Mutating a nanobody against a LiaF-like domain

Our target is the C-terminal domain of a LiaF-like cell wall-active antibiotics response protein from Sphaerimonospora thailandensis: MNGIPKKTGRFVWHPVGAVQIGDYAVSVGEGRLDLSDLALGPGARVRFNASVSVGQLTVIVPATARVEVHGYARLGEVKIGHRVEDGTGVRFDRVLEPEVTGTSDAPTIELHVRAGIGDVEVRPAA

Our starting binder is a nanobody of 124 residues: QVQLVESGGGLVQAGDSLRVSCAGSGFTFIIKLLGWFRQAPGKEREFVASINYFGNTNYADSVRGRFTISRDNAESMMYLQMNSLKPEDTAVYYCAAGLFKLYPQTSEEEYDYWGQGTQVTVSS

Folding the sequences together gives this model.
């Protein structure tokens, strides 16, 4: 018996609205979760969970939001902005502050990212 | 932290073979995208070959059929076997490592960690 069907390949997601907030997962391969065009109102708080069992996960975050990143890799690398931690059982939490709004009403994204074997990168949109 | 050290460069004659090696360190070396790049005098650094975690490879057209990239994850090594060498293969050869990719990537920006290089010189 196989349990949950495996997702293998390269997956790209580009959420823009509220119905797309939630969970994104790859079993084996690459995931790219591009949040750069996500529409958030002032003071909004949303949560995303993204994971890869074996492979690489990239999350692009908007420069207009405060992003609370909770990163984990069982074996691998977690890169958040310019900061990197790697090894076994890596837990790396970091807040990316908004650069362009300059007010206290910037939206907040709570972002949980994890890899089993592999790498996670969270970076601001260019 | 991944660190990379190349070895095995040298002076050879056209038509000869040479193998260059890259010793990797760090817990995550085995999952990295690995590649070889080269820089000839007066030229920009160019892609040579890449190999991902699964052993899938990509080669520059100029070396396809003559060069073979391989990796030995148990020993944290990557190799480039260079056959039928030509004077235009003369360059400093760099090993490089980047994040896991399903497909071997050819652009320098996909590689975050670089060795110091090893000189390969092919006499005509």
């Amino acid at each position: 018996m196989n349990g949950i069907p495996k997702k293998t390949g390269r997956f790209v997601w580009h959420p823009v609205g509220a119905v797309q907030i939630g969970d994104y997962a790859v079993s084996v391969g690459e995931g790219r979760l591009d949040l750069s065009d996500l529409a958030l109102g002032p003071g909004a708080r949303v949560r995303f969970n993204a994971s890869v069992s074996v492979g690489q996960l990239t999350v692009i975050v908007p420069a207009t939001a405060r992003v609370e990143v909770h990163g984990y890799a069982r074996l691998g690398e977690v890169k958040i902005g310019h900061r990197v931690e790697d090894g076994t059982g890596v837990r790396f939490d970091r807040v990316l502050e908004p650069e362009v709004t300059g007010t206290s009403d910037a939206p907040t994204i709570e972002l949980h990212v994890r890899a089993g074997i592999g790498d996670v990168e969270v970076r601001p949109a260019a | 932290q991944v660190q990379l050290v190349e070895s095995g460069g040298g002076l050879v004659q056209a038509g000869d073979s040479l193998r260059v090696s890259c010793a990797g360190s760090g817990f995550t070396f085995i999952i990295k995208l690995l590649g070889w790049f080269r820089q000839a005098p007066g030229k920009e650094r160019e892609f040579v070959a890449s190999i991902n975690y699964f052993g899938n490879t990509n080669y520059a057209d100029s070396v396809r059929g003559r060069f073979t990239i391989s990796r030995d994850n148990a020993e944290s090594m990557m190799y480039l076997q260079m056959n039928s060498l030509k004077p235009e293969d003369t360059a400093v050869y760099y090993c490089a490592a980047g994040l896991f990719k399903l497909y071997p990537q050819t652009s320098e920006e996909e590689y975050d960690y670089w060795g110091q290089g090893t000189q390969v010189t092919v006499s005509s």

The site is mostly strands, where exposed glycines lie beside the acidic E30, E77, D86 and D119. From the nanobody's CDR3, F100 covers target G29, E30, G55 and Q56, with L99, K101 and L102 alongside, and Y113 hydrogen-bonds to target E77. From CDR1, F27, T28 and I31 rest on target glycines, and K32 forms salt bridges with target E77 and D119. Numbering runs sequentially along each chain, without an antibody scheme.

Nothing here has been assayed: structures and binding effects alike are model predictions. Each mutant is built on, and compared with, the best design so far, which we call the reference.

Our first mutation, F100->R, is predicted to be very unfavorable for binding. The phenylalanine lies over target G29 and G55 while its backbone hydrogen-bonds to target D119, and with arginine the model finds no reliable pose. Glycines leave the backbone exposed, which probably suits a flat ring better than a flexible, charged chain.

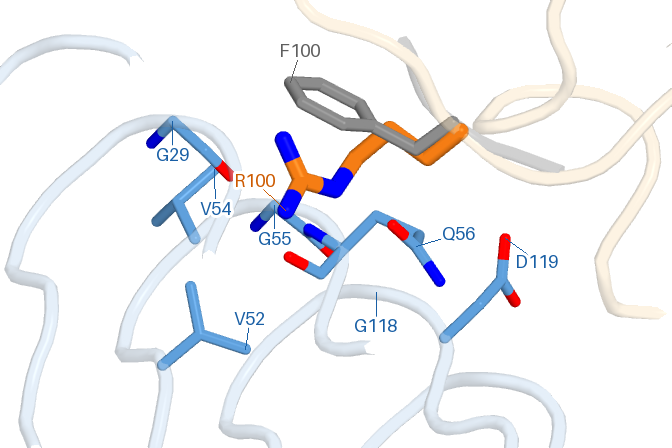
F100->R overlaid on the reference pose near target G29, G55, Q56 and D119, with the old side chain gray, the new one orange and target residues blue. Only one of the repeated predictions is pictured each time, with dashes for its possible hydrogen bonds; only those that persist from model to model count as bonds in the text.

As far as binding the target goes, L99->I is computed to be neutral. Isoleucine keeps leucine's contact with target Q56 but loses target D119, and the binder's Y113 drops its hydrogen bond to target E77. Those particular contacts seem dispensable.

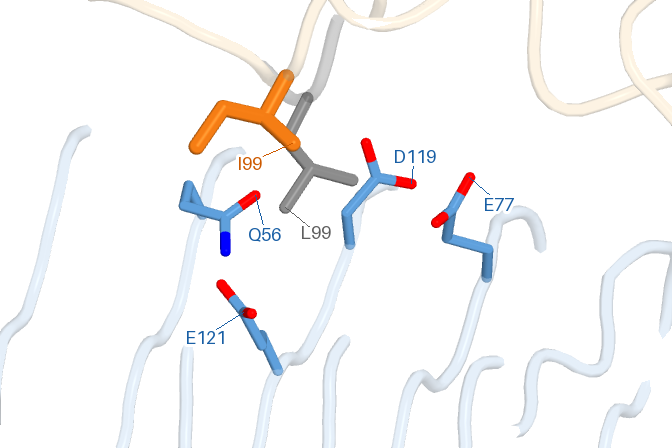
L99->I beside target Q56, E77 and D119.

From what the model says, L102->R likely diminishes binding greatly. Leucine nestles against target G9 and E30, with a backbone hydrogen bond to the latter, whereas the mutant cannot be placed with confidence. A nearby acid is evidently no guarantee that arginine will fit.

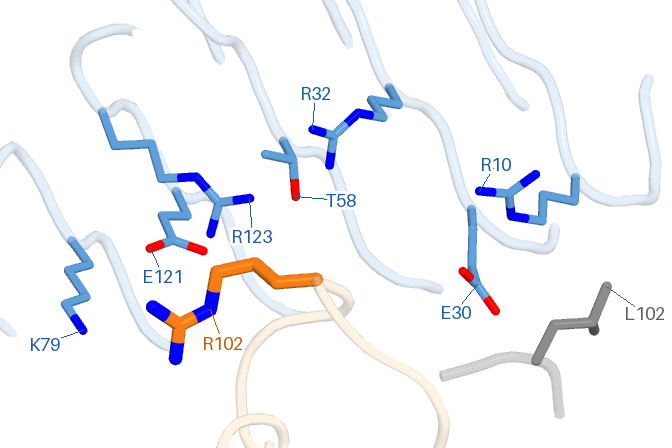
L102->R overlaid on the reference pose near target R10, E30 and R32.

As for I31->P with K32->R, the binder is expected to end up binding worse. I31 covers target G118 and K32 bridges two target acids, but the mutant's pose is uncertain. Arginine keeps the charge, so proline's constraint on the backbone is a suspect, though we cannot separate the two.

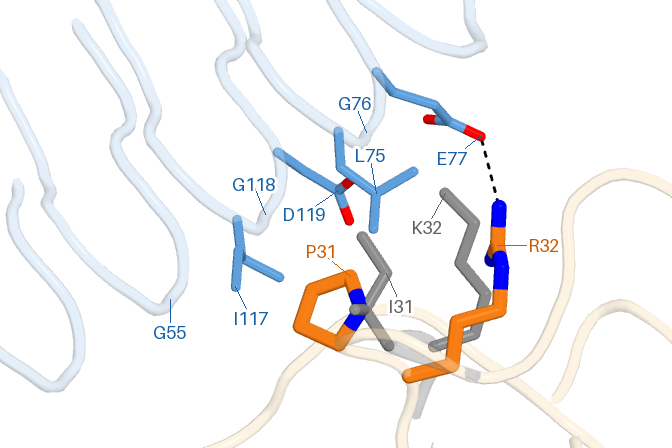
I31->P and K32->R near target E77, G118 and D119.

Once K32->T and K101->R are in the sequence, predicted affinity is much lower. No dependable pose emerges. Threonine cannot replace lysine's salt bridges to target E77 and D119, while the change at 101, next to target E30, preserves charge.

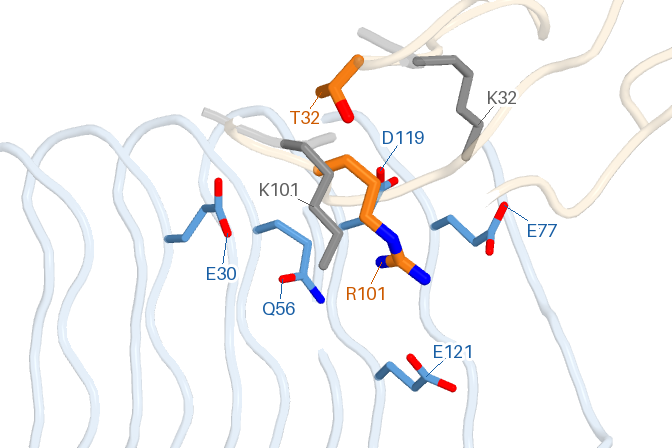
K32->T and K101->R overlaid on the reference pose near target E30, E77 and D119.

F100->P together with Y113->W is modelled as unfavorable for binding. Proline removes both the aromatic ring and the backbone NH, and tryptophan lacks the hydroxyl that tyrosine can offer target E77. Either might explain why the model cannot settle on a complex.

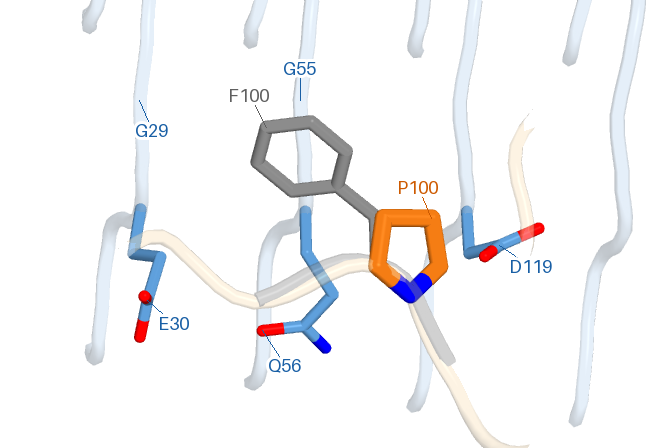
F100->P overlaid on the reference pose near target G29, G55 and D119.

As far as predicted binding goes, K101->R alone is neutral. Arginine leans on target E30 just as lysine does. That points to K32->T as the likely source of the loss when the two were combined.

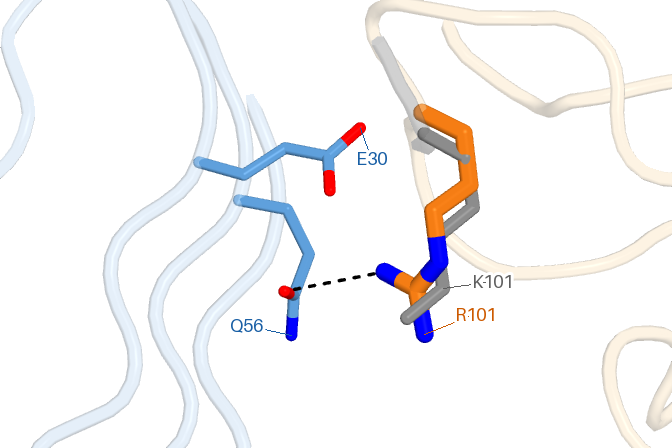
K101->R beside target E30 and Q56.

From what the model says, F100->L with L102->A likely diminishes binding. Both stay nonpolar but shrink, offering less surface to the patch around target G9, G29 and G55, and the pose becomes doubtful. Hydrophobic character alone seems insufficient for this pair.

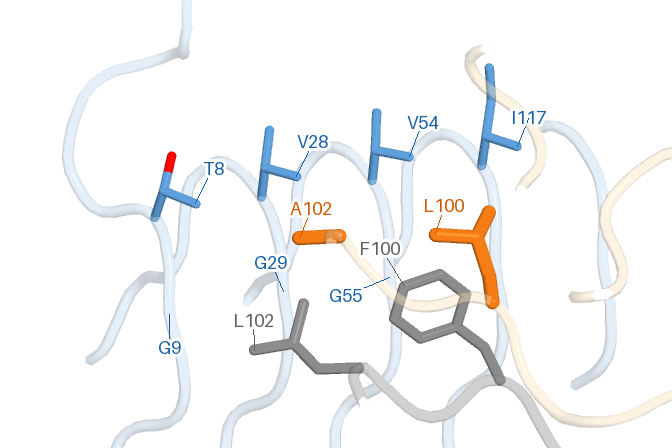
F100->L and L102->A near target G9, G29 and G55.

As for F100->Q with L102->Y, the binder ends up binding far worse in the prediction. A polar amide replaces the ring over the target's glycines, and a bulky phenol replaces the leucine against target G9. With no trustworthy pose, we cannot divide the blame.

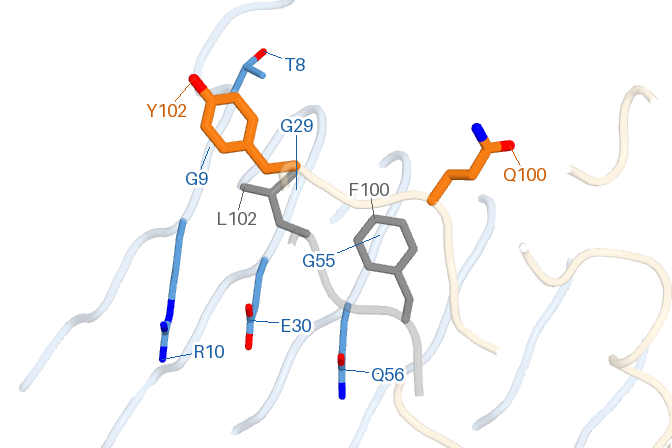
F100->Q and L102->Y near target G9, G29, E30 and Q56.

Once I31->N and K32->N are in the sequence, affinity is expected to be far lower. The binder gives up a nonpolar contact with target G118 and its charge between target E77 and D119, and it no longer docks convincingly. This fits a need for positive charge at 32, although position 31 may contribute.

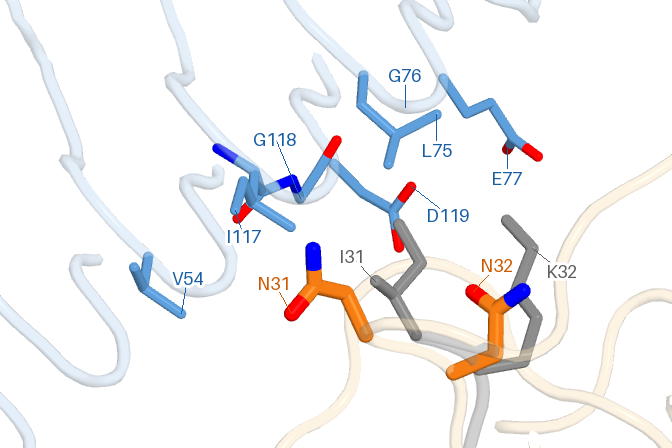
I31->N and K32->N overlaid on the reference pose near target E77, G118 and D119.

Y103->G is predicted to be unfavorable for binding. The tyrosine only grazes target E30, so direct contacts do not explain why the pose turns uncertain. Perhaps glycine loosens the loop that presents the binder's F100 and L102.

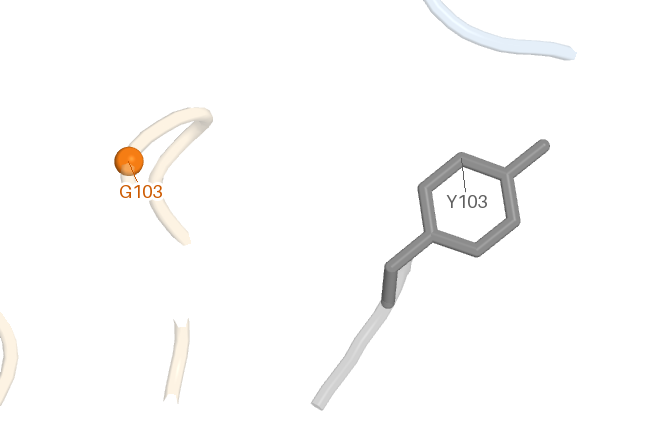
Y103->G overlaid on the reference pose, with no target residue close enough to draw.

As far as binding goes, Y113->L is computed to be detrimental. Leucine cannot hydrogen-bond to target E77, and the mutant's placement is unreliable. Yet L99->I lost that same bond at no apparent cost, so the tyrosine's shape may matter too.

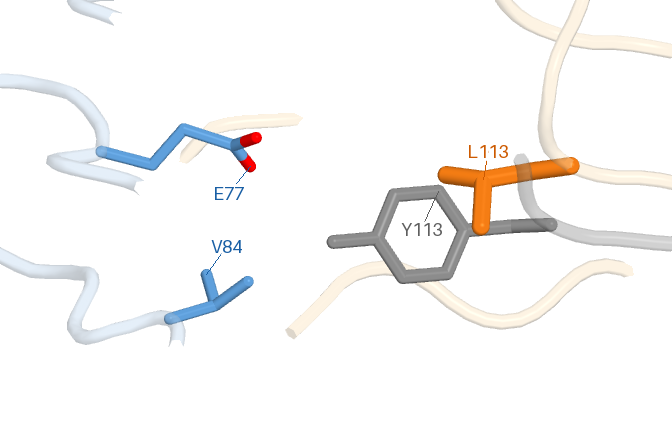
Y113->L near target E77 and V84.

From what the model says, F100->Q alone likely diminishes binding sharply. Again we have no credible pose in place of the ring's contacts with target G29 and G55. This mutation is therefore enough for a large loss without help from L102->Y.

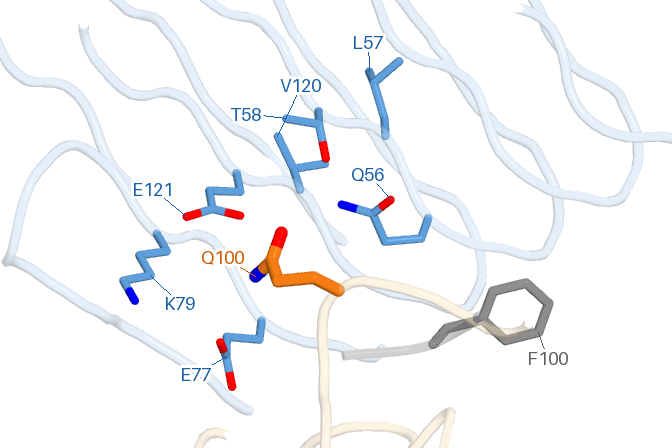
F100->Q overlaid on the reference pose near target Q56, T58 and E77.

As for K32->R with L99->N, the binder is predicted to bind about as well as before. Arginine keeps the salt bridge to target E77 and trades target D119 for D86. Asparagine only brushes target Q56, E77 and D119, and the binder's Y113 loses its hydrogen bond. Arginine thus seems tolerable at 32, which adds to our suspicion of I31->P.

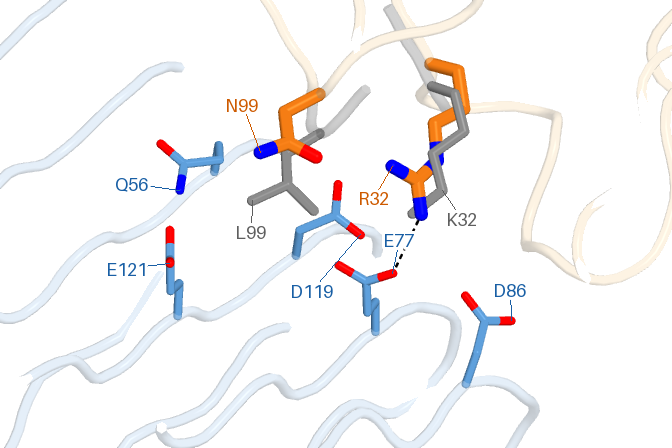
K32->R and L99->N among target Q56, E77, D86 and D119.

Once L99->W is in the sequence, predicted affinity is higher. Leucine reaches target Q56 and D119, but tryptophan also spreads across E77, K79, V120 and E121, and hydrogen-bonds to E77. The binder's I30 and I31 gain contact with target L75 as well. The broad indole probably covers surface that smaller residues leave unused. This mutant becomes the reference.

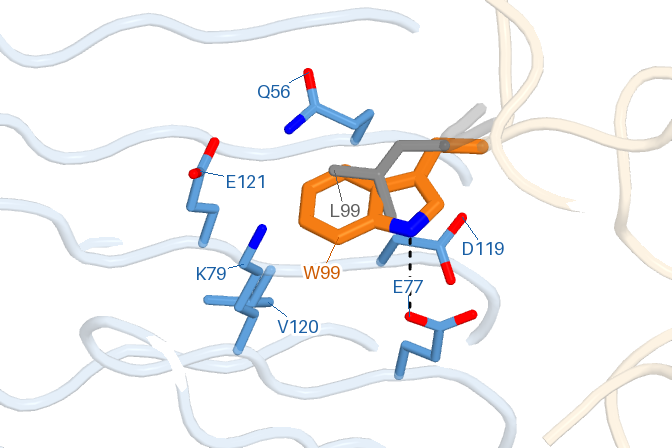
L99->W against target Q56, E77, K79, D119 and E121.

D112->R is modelled as favorable for binding. The aspartate has no persistent target contact, the arginine sits near the like-charged target K79, and the binder's W99 loses touch with target V120. These contacts do not explain the gain, though a more positive binder may suit this acidic site overall. We carry R112 forward with W99.

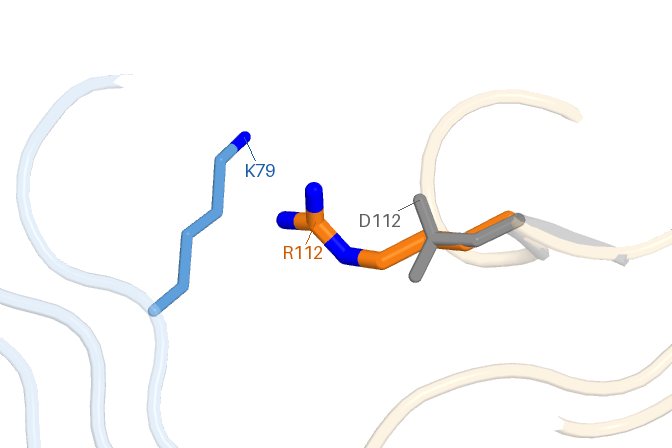
D112->R near target K79.

As far as binding the target goes, W99->H is predicted to be highly detrimental. Histidine makes a hydrogen bond to target D119 but gives up tryptophan's wide footprint and its bond to target E77. The binder's F100 also loses target V54. A smaller ring apparently cannot stand in for the indole, so W99 stays.

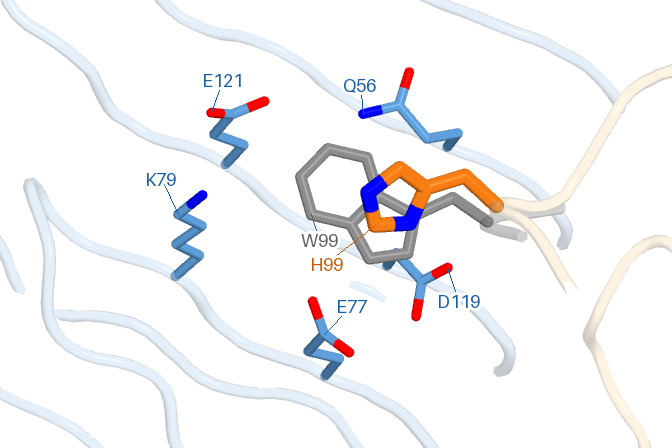
W99->H near target Q56, E77, K79 and D119.

From what the model says, F27->K with K101->R likely enhances binding. In the reference, F27 rests on target G87 and T88, whereas lysine only skims L75 and T88. The neighboring binder residue T28 gains contact with target G87 and a hydrogen bond to D86. At 101, a salt bridge to target E30 gives way to a hydrogen bond with Q56. K101->R was neutral earlier, but in another background, so neither mutation gets sole credit. We keep both.

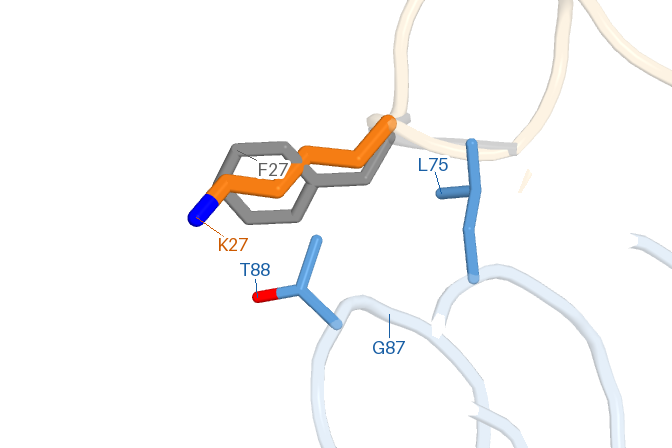
F27->K near target L75, G87 and T88.

That mutant is our best design. It carries F27->K, L99->W, K101->R and D112->R, has a confidently modelled interface, and is predicted to bind far better than the starting nanobody.

Its sequence is: QVQLVESGGGLVQAGDSLRVSCAGSGKTFIIKLLGWFRQAPGKEREFVASINYFGNTNYADSVRGRFTISRDNAESMMYLQMNSLKPEDTAVYYCAAGWFRLYPQTSEEEYRYWGQGTQVTVSS

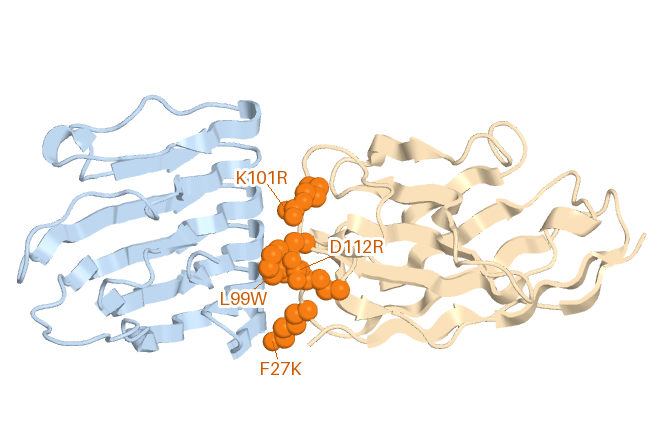
The final complex, with the target pale blue, the binder pale orange and side chains that differ from the start as orange spheres.

So what does this target want? The predictions favor an interface carried by CDR3, with tryptophan at binder position 99 spanning target Q56, E77, K79, D119 and E121. They favor phenylalanine at 100 over the target's exposed glycines and leucine at 102 against target G9, with the backbone of these two binder residues bonding to target D119 and E30. Tyrosines are worth keeping at 103 and 113.

In CDR1, they favor a positive side chain at 32, facing the acids around target E77, and probably a nonpolar one at 31, against target L75 and G118. Position 101 takes lysine or arginine, arginine is preferred to aspartate at 112, and lysine at 27 is supported only alongside R101.

They argue against histidine at 99, polar or charged residues at 100, arginine at 102, glycine at 103 and losing the charge at 32. Even on this acidic site, added positive charge appears useful only where it leaves the central nonpolar contacts intact.